Variants of a minibinder against an Enterococcus hirae toxin Cry1Ac domain D-VI-related protein

The target was the toxin Cry1Ac domain D-VI-related protein from Enterococcus hirae, or possibly one domain of it.

Target sequence: MTVNAAQQVTVSDSTVRNAVEAVNNLFTDNTYTTLSPNTTTETIKEARTLILKAVGKCDIVHLSNLCKKAESLLLESTNSVDSAVLNAVEAVNNLFTDNT

Starting binder sequence: MTLEEEKERVLEETFEEIKEGVEKRFKPLFKKAKKMVKRIRKKAGMKGKLREIVTKKVMLVGMDIQLLFISRIYNKKKAIVEEEYRRRANQ

In silico complex, binder last:
Amino acid sequence: MTVNAAQQVTVSDSTVRNAVEAVNNLFTDNTYTTLSPNTTTETIKEARTLILKAVGKCDIVHLSNLCKKAESLLLESTNSVDSAVLNAVEAVNNLFTDNT
Amino acid sequence: MTLEEEKERVLEETFEEIKEGVEKRFKPLFKKAKKMVKRIRKKAGMKGKLREIVTKKVMLVGMDIQLLFISRIYNKKKAIVEEEYRRRANQ
């Protein structure tokens, strides 16, 4: 079963539905270009927790990518063009990818 | 217990084992990441709540990688378990 924002796939599992809803609620609409004013690091973390519960019940790659987009937008809203922030993001990404 | 019920129990146990193992493996990486981010923030002169907010947002990157890692491992093992039980159901 494939679940994503593009639809054409009917969601039948409440675990999957909860994950999709949590991800969609991070954004103002289904263009996924603007964060809901309620979106914080905690709501993104919560959405990831729900995605983790849906592992094996749907393809979570699309939901994970939307969470990444929400993270990027959130960083942008807090002065994301600062080179130190970008360096920190890159350093953490490399740490995890190099050691996994 | 039916084959289907046995399969579901095996899958649940498999998922929890993978999740715990990955979380244990990633724990020292998260500790190291916090130290790296702290050093970068200090060098850049970040202060106050800004440094805490930035740290939380950057650490989300690591959490996403952990999620995908759990998902990849579990999906591989799930496929093996599903095939084994499919084969047994056809006997």
């Amino acid at each position: 079963m494939t679940v994503n924002a593009a639809q054409q796939v009917t969601v039948s599992d409440s675990t999957v539905r909860n994950a999709v809803e949590a991800v969609n609620n991070l954004f103002t609409d289904n263009t996924y270009t603007t964060l809901s004013p309620n979106t914080t690091t905690e709501t993104i973390k919560e959405a990831r927790t729900l995605i983790l519960k849906a592992v094996g019940k749907c393809d979570i790659v699309h939901l994970s990518n939307l969470c990444k987009k929400a993270e990027s937008l959130l960083l942008e809203s807090t002065n994301s063009v600062d080179s130190a922030v970008l360096n920190a993001v890159e350093a953490v990404n490399n740490l995890f990818t190099d050691n996994t | 217990m039916t084959l289907e019920e046995e399969k579901e129990r095996v899958l649940e146990e498999t998922f929890e084992e993978i999740k715990e193992g990955v979380e244990k493996r990633f724990k020292p990486l998260f500790k190291k990441a916090k130290k790296m981010v702290k050093r970068i923030r200090k060098k850049a002169g970040m202060k106050g709540k800004l440094r805490e907010i930035v740290t939380k947002k950057v650490m989300l990157v690591g959490m996403d990688i952990q999620l995908l890692f759990i998902s990849r491992i579990y999906n591989k093992k799930k496929a093996i378990v599903e095939e084994e039980y499919r084969r047994r159901a056809n006997q």

All structures, and whether each change helped or harmed binding, were predicted by computation and never checked by experiment.

1. The first design combined G62W and Y74M, both in helix 2 of the binder. G62 had only grazed target V92 and F96, while Y74 had rested against target V55 and G56. Predicted binding was reduced, and the starting sequence remained the incumbent. The model could not place the variant reliably on the target. Crowding by tryptophan or loss of the tyrosine ring could have been responsible, but the two effects were not separated.

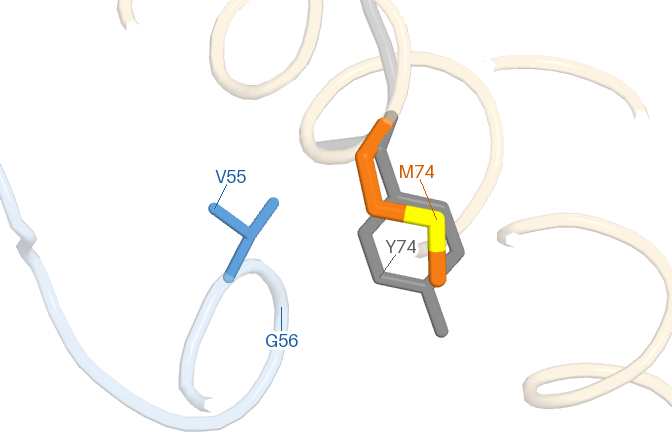
Binder mutation Y74M beside target V55 and G56, with the old side chain in gray, the new one in orange and target residues in blue. Dashes in these pictures mark polar contacts in a single prediction; the text goes by what most predictions agree on, which may be fewer bonds.

2. K32L in helix 1 was paired with V58L in helix 2. The lysine had lain against target L95, and the valine among target A88, V89 and V92. By the model, this design was less likely to bind, and it was set aside. No dependable bound structure emerged. Both mutations offered leucine to nonpolar neighbours, which suggests that matching hydrophobic character was not enough.

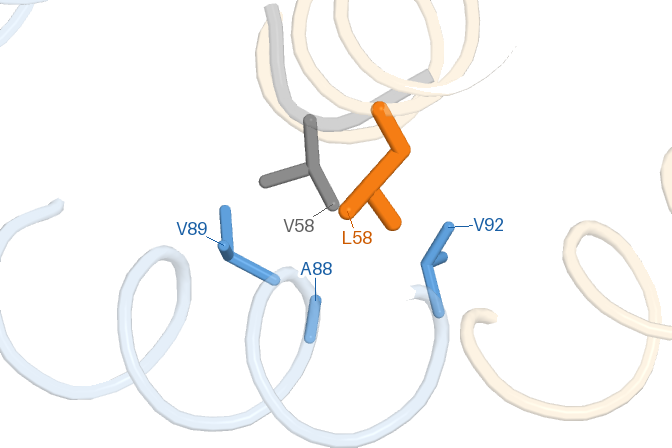
Binder mutation V58L with target A88, V89 and V92.

3. N75Y replaced a helix 2 asparagine that had made only glancing contact with V55 and G56 in a target loop. The mutation was predicted to impair binding and was not kept. The position of the binder became uncertain, so the contacts offered no explanation, although there may have been too little room for a ring beside the loop.

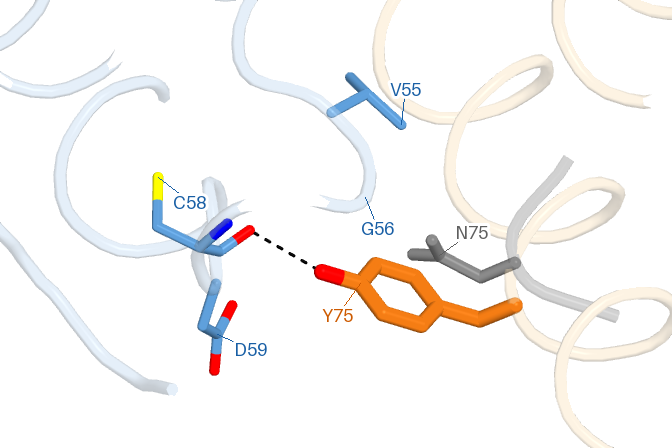
Binder mutation N75Y near target V55, G56, C58 and D59.

4. R41L in helix 1 was made together with L60M in helix 2. R41 had lacked a steady partner on the target, whereas L60 had touched target T41, I44, K45 and E71. Predicted binding was much stronger, and this design became the incumbent. L41 now met target V85, and nearby binder V37 gained contact with target A88. M60 lay against target T41 and E71, while binder M63 shifted from target K45 to R48. Contacts of binder M36 with target L95 and binder V58 with target V92 were lost. Trading a charged arginine for leucine plausibly extended the nonpolar face of helix 1, but neither mutation could be credited alone.

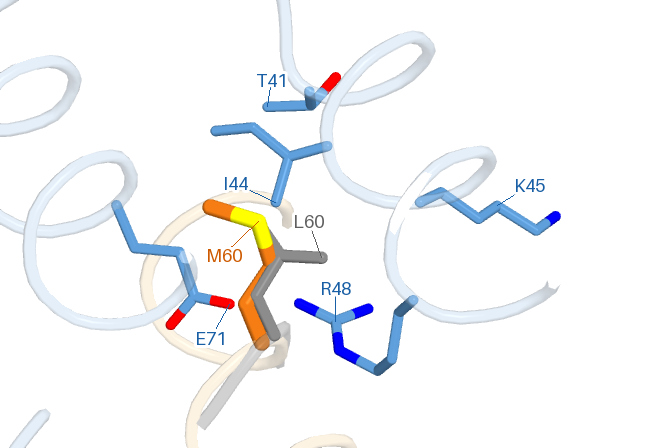
Binder mutation L60M among target T41, I44, K45, R48 and E71.

5. M60T put a short, branched threonine in place of the methionine that had reached target T41 and E71. Predicted binding was sharply reduced, so methionine stayed. The model found no convincing arrangement for the complex. Threonine probably could not fill the space occupied by leucine or methionine, and it is also less favourable in a helix.

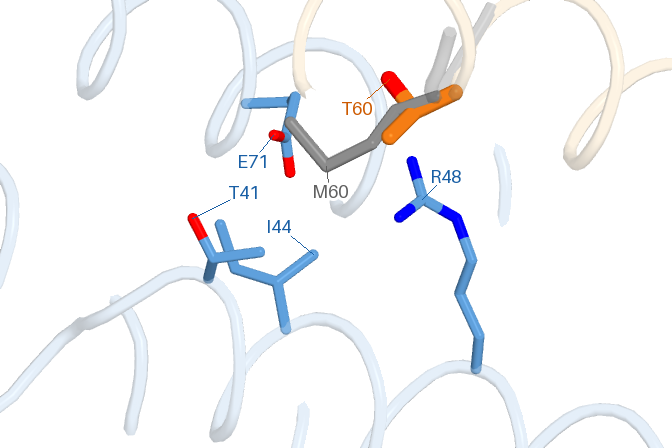
Binder mutation M60T with target T41, I44, R48 and E71.

6. L41F enlarged the helix 1 side chain that had rested on target V85. The mutation was predicted to impair binding, and leucine was retained. The phenylalanine only brushed target A84, V85 and A88. Some contacts formed elsewhere, including that of binder M36 with target L95, but binder V37 left target A88 and binder A33 left target F96. The rigid ring appeared to fit this patch less well than leucine and to disturb packing along the helix.

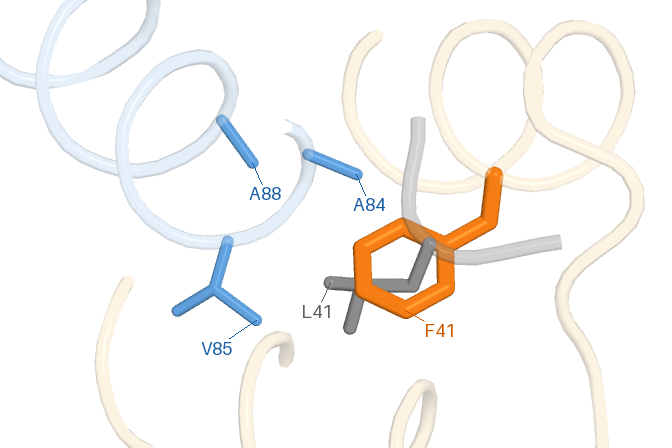
Binder mutation L41F beside target A84, V85 and A88.

7. I53H changed a helix 2 residue that had been in marginal contact with target T78. Predicted binding was essentially unchanged, and the incumbent stood. Histidine found no consistent partner on the target. The position probably lay too near the edge of the interface for either side chain to contribute much.

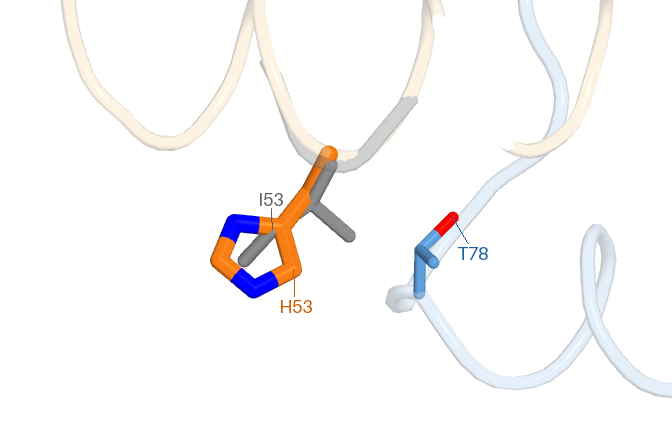
Binder mutation I53H near target T78.

8. M60N substituted a small amide for the helix 2 methionine that had contacted target T41 and E71. This design was far less likely to bind, by the model, and was dropped. N60 touched target E71 and formed a hydrogen bond with it, but did not reach T41. Binder K57 also lost target T41 and T78, and binder A33 lost target V92. Taken with the threonine variant, this suggested that the site favoured a longer nonpolar side chain, whose packing a hydrogen bond did not replace.

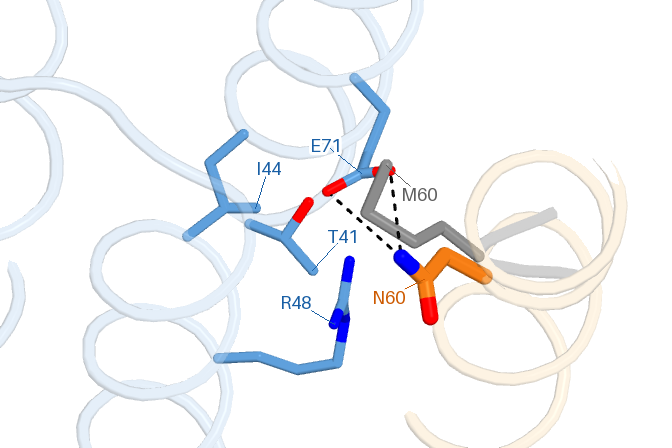
Binder mutation M60N with target T41, I44, R48 and E71.

9. M63E introduced a negative charge in helix 2, where methionine had lain against target R48. The mutation was predicted to improve binding greatly, and it joined R41L and L60M in the incumbent. Glutamate kept the contact with R48 and added a salt bridge to it. The likely advantage was that its carbon chain could still lie along the arginine while its carboxylate paired with the positive charge.

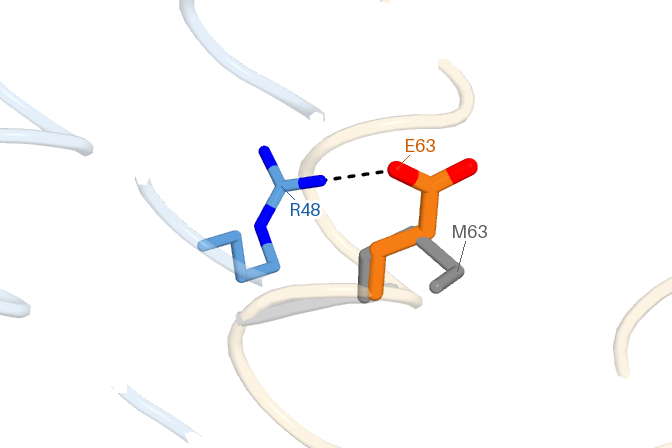
Binder mutation M63E beside target R48.

10. L41G in helix 1 was combined with D64Y in helix 2. L41 had touched target V85. D64 had formed a salt bridge with target R48 and contacted K68, though it sat close to the like charge of target E71. Predicted binding was weaker, and neither mutation was carried forward. The binder shifted on the target, with Y64 against target R48, C67 and K68 and hydrogen-bonded to E71 and the C67 backbone. G41 made no lasting contact, and binder M36, V37 and I40 lost target A91, A88 and N87, respectively. The loss of the salt bridge and of helix 1 packing probably outweighed the new interactions.

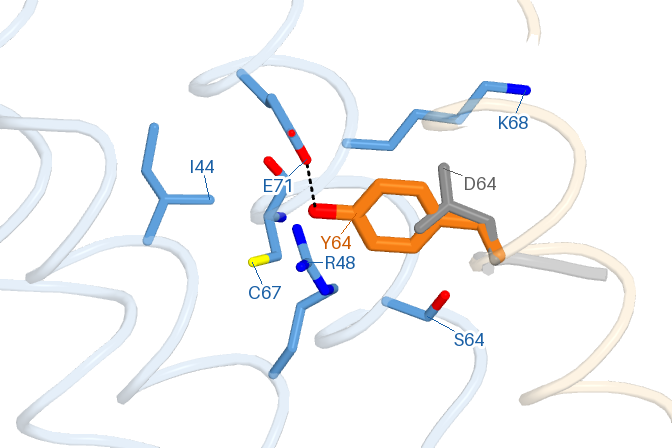
Binder mutation D64Y among target I44, R48, S64, C67, K68 and E71.

11. L29F in helix 1 accompanied S71A in helix 2. The leucine had contacted target L95, F96 and N99, and the serine target V55 and I60. Predicted binding was much reduced, leaving the incumbent in place. F29 kept F96 and N99 but lost L95. A71 retained both of the serine's neighbours, while binder F15 lost target V55. These modest changes did not readily explain so large an effect, nor show which mutation caused it.

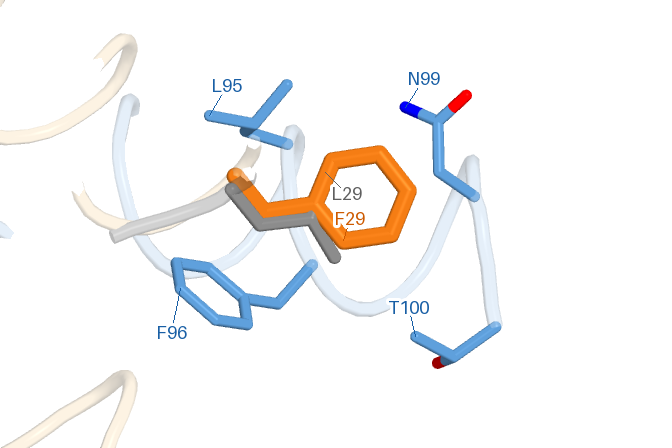
Binder mutation L29F with target L95, F96, N99 and T100.

12. S71T added a methyl group to the serine that had sat against target V55 and I60. The mutation was predicted to impair binding severely and was discarded. No bound arrangement could be assigned with confidence. Because threonine preserves the hydroxyl, its extra bulk and branching close to the backbone were the more likely difficulty.

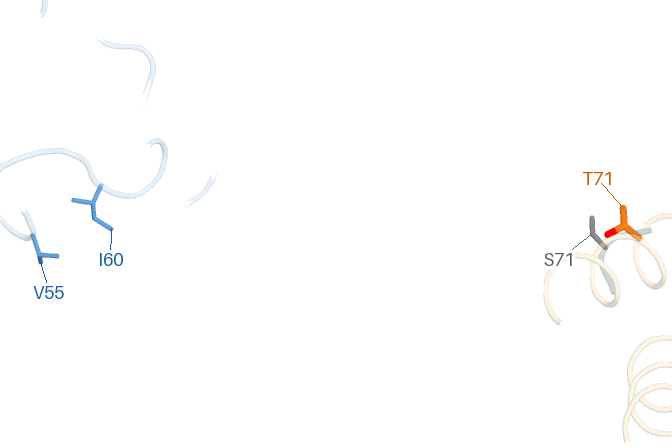
Binder mutation S71T beside target V55 and I60.

13. D64Y was next made alone, replacing the aspartate that had paired with target R48 and touched K68. By the model, the design was much less likely to bind, and aspartate was kept. The complex had no well-defined structure. Tyrosine was thus unfavourable even with binder L41 intact, which suggested that a small acid suited these basic neighbours despite nearby target E71. The contacts did not explain why the penalty had been milder alongside L41G.

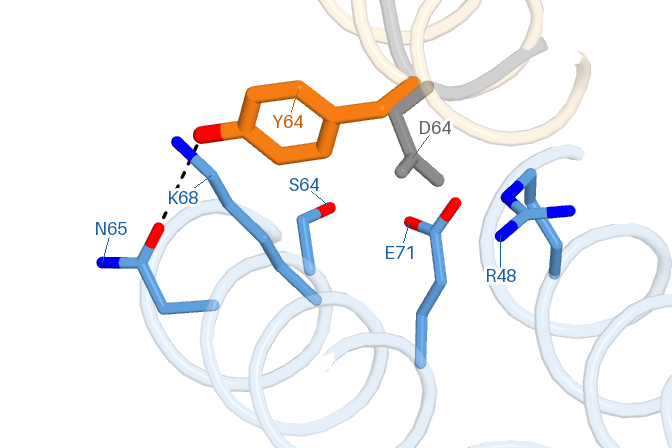
Binder mutation D64Y with target R48, S64, N65, K68 and E71.

14. V58A trimmed a helix 2 valine that had contacted target A88 and V89 in the incumbent. Predicted binding was reduced, and valine remained. Alanine reached only V89. Binder L41 moved from target V85 to A84, and binder A33 lost target F96. The smaller residue probably left the nonpolar patch underfilled. Leucine here had also fared worse in design 2, hinting at a preference for valine's size, although a second mutation clouded that comparison.

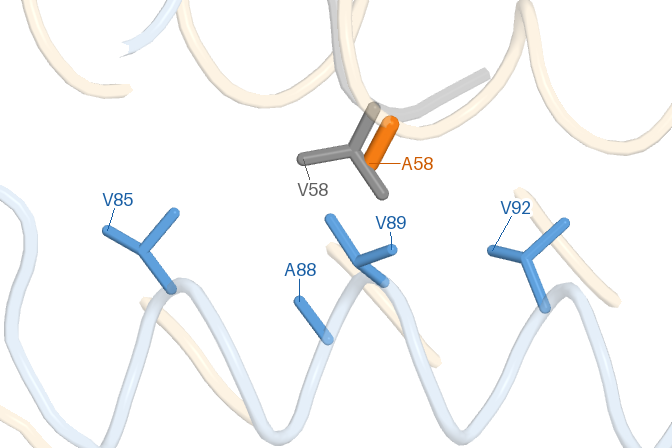
Binder mutation V58A among target V85, A88, V89 and V92.

15. S71W placed tryptophan where the helix 2 serine had met target V55 and I60. Predicted binding was far weaker, so the incumbent was retained. The indole ring lay against target L52 and made neither of the original contacts. As with threonine, the simplest reading was that the space beside V55 and I60 accepted only a very small side chain.

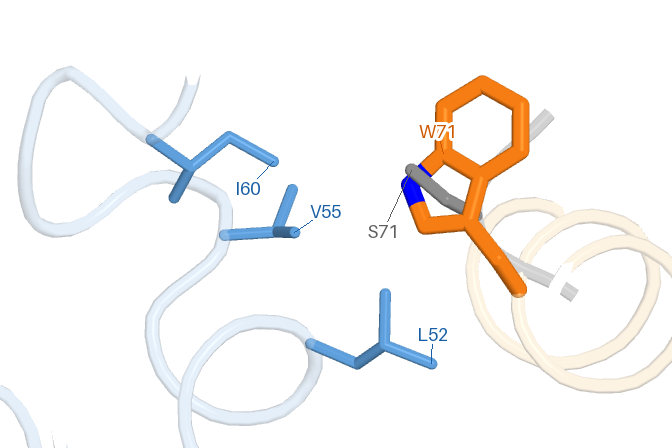
Binder mutation S71W near target L52, V55 and I60.

16. L67Y altered a helix 2 leucine that had nestled against target R48, I51 and L52. The mutation was predicted to impair binding markedly and was not adopted. Tyrosine kept those neighbours and added a hydrogen bond to target S64. Elsewhere, binder F15 moved from target V55 to K53, binder K19 lost target L52, and binder M60 lost target I44. The longer ring may have wedged the surrounding surfaces apart at a cost that its hydrogen bond could not repay.

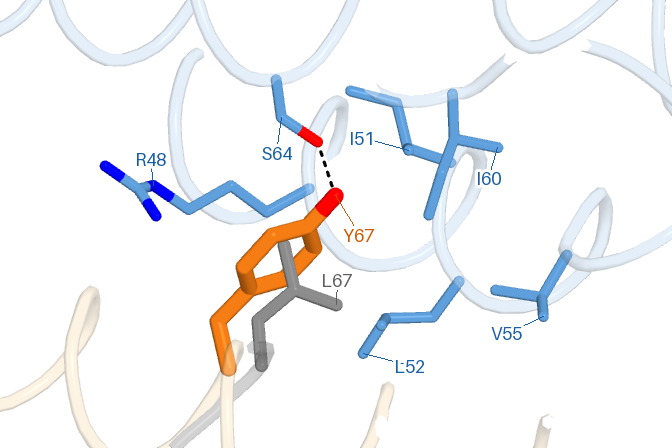
Binder mutation L67Y with target R48, I51, L52, V55, I60 and S64.

17. K57I replaced a helix 2 lysine that had stretched across target T41, L74, L75 and T78. Predicted binding was greatly improved, and the design became the incumbent. Isoleucine confined its contacts to L74 and L75. Binder V54 gained target T78, and binder I40 exchanged target N87 for A84. A compact hydrocarbon probably suited the target leucines better than lysine, whose charge is costly to shield from water, even though it touched fewer residues.

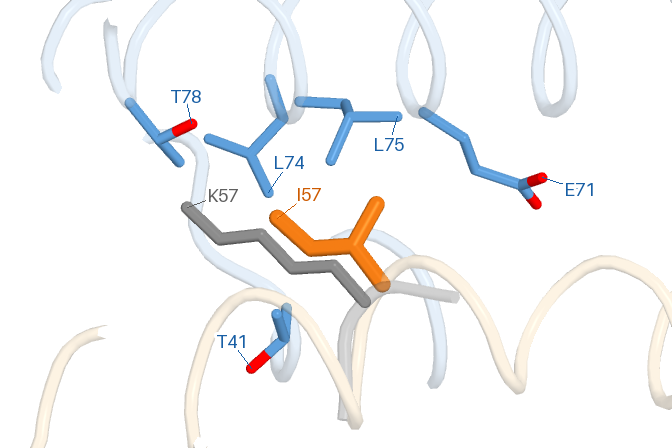
Binder mutation K57I among target T41, E71, L74, L75 and T78.

18. F30H exchanged one ring for another in helix 1, where phenylalanine had leaned on target F96. Predicted binding was about the same, and the mutation was not carried forward. Histidine preserved the contact with F96, suggesting that either ring could serve. The distant salt bridge between binder E63 and target R48 was absent from this model, and the contacts did not explain why its loss carried no evident penalty.

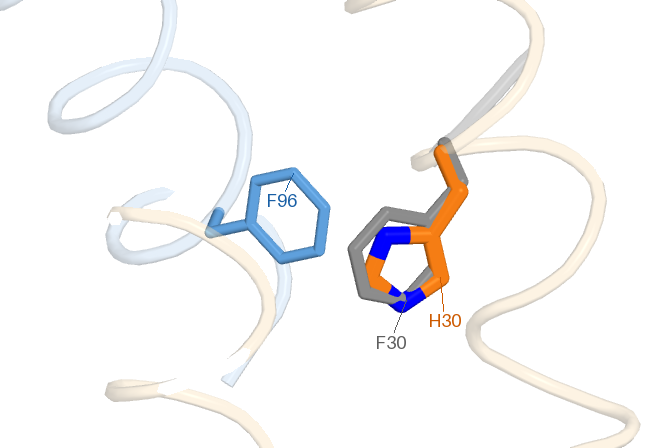
Binder mutation F30H beside target F96.

The best design overall was design 17, which carried R41L, K57I, L60M and M63E. Its predicted binding was far stronger than that of the starting binder, and its interface was modelled with confidence.

Final binder sequence: MTLEEEKERVLEETFEEIKEGVEKRFKPLFKKAKKMVKRILKKAGMKGKLREIVTKIVMMVGEDIQLLFISRIYNKKKAIVEEEYRRRANQ

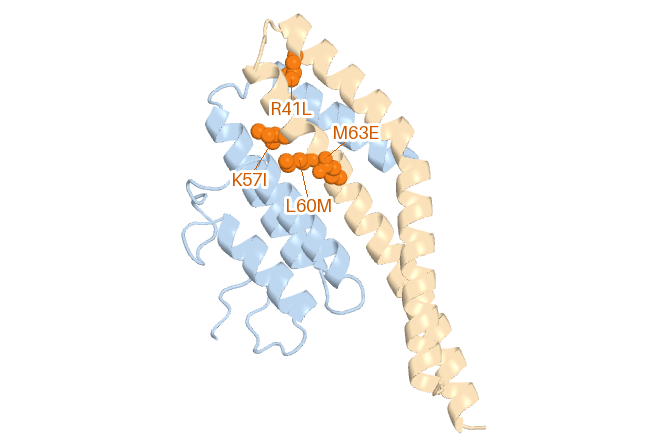
The whole final complex, with the target in pale blue, the binder in pale orange and the side chains that differ from the start as orange spheres.

The predictions favoured a binder with closely fitted nonpolar side chains on either side of an acidic pair in helix 2. That pair was binder E63 and D64. In the final model both formed salt bridges with target R48, and E63 also paired with target K45. Beside them, position 60 favoured a long nonpolar residue, with methionine lying across target T41, I44, K45 and E71, and position 57 favoured isoleucine over lysine against target L74 and L75. Medium-sized aliphatic residues were preferred at binder positions 41, 58 and 67: leucine for target V85, valine for A88 and V89, and leucine for I51 and L52. Position 71 did best with a small serine against target V55 and I60. Binder F26, L29, F30 and A33 covered target F96, although only positions 29 and 30 of this group were varied.

The predictions argued against short polar residues at binder position 60, alanine at 58, the larger threonine and tryptophan at 71, and the aromatic replacements tried at 41, 64, 67 and 75. Histidine was tolerated at 30 and 53 without benefit. Every design that gained a hydrogen bond through a new asparagine or tyrosine also lost packing elsewhere and had weaker predicted binding, so the model favoured matching the size and charge of each site over adding contacts.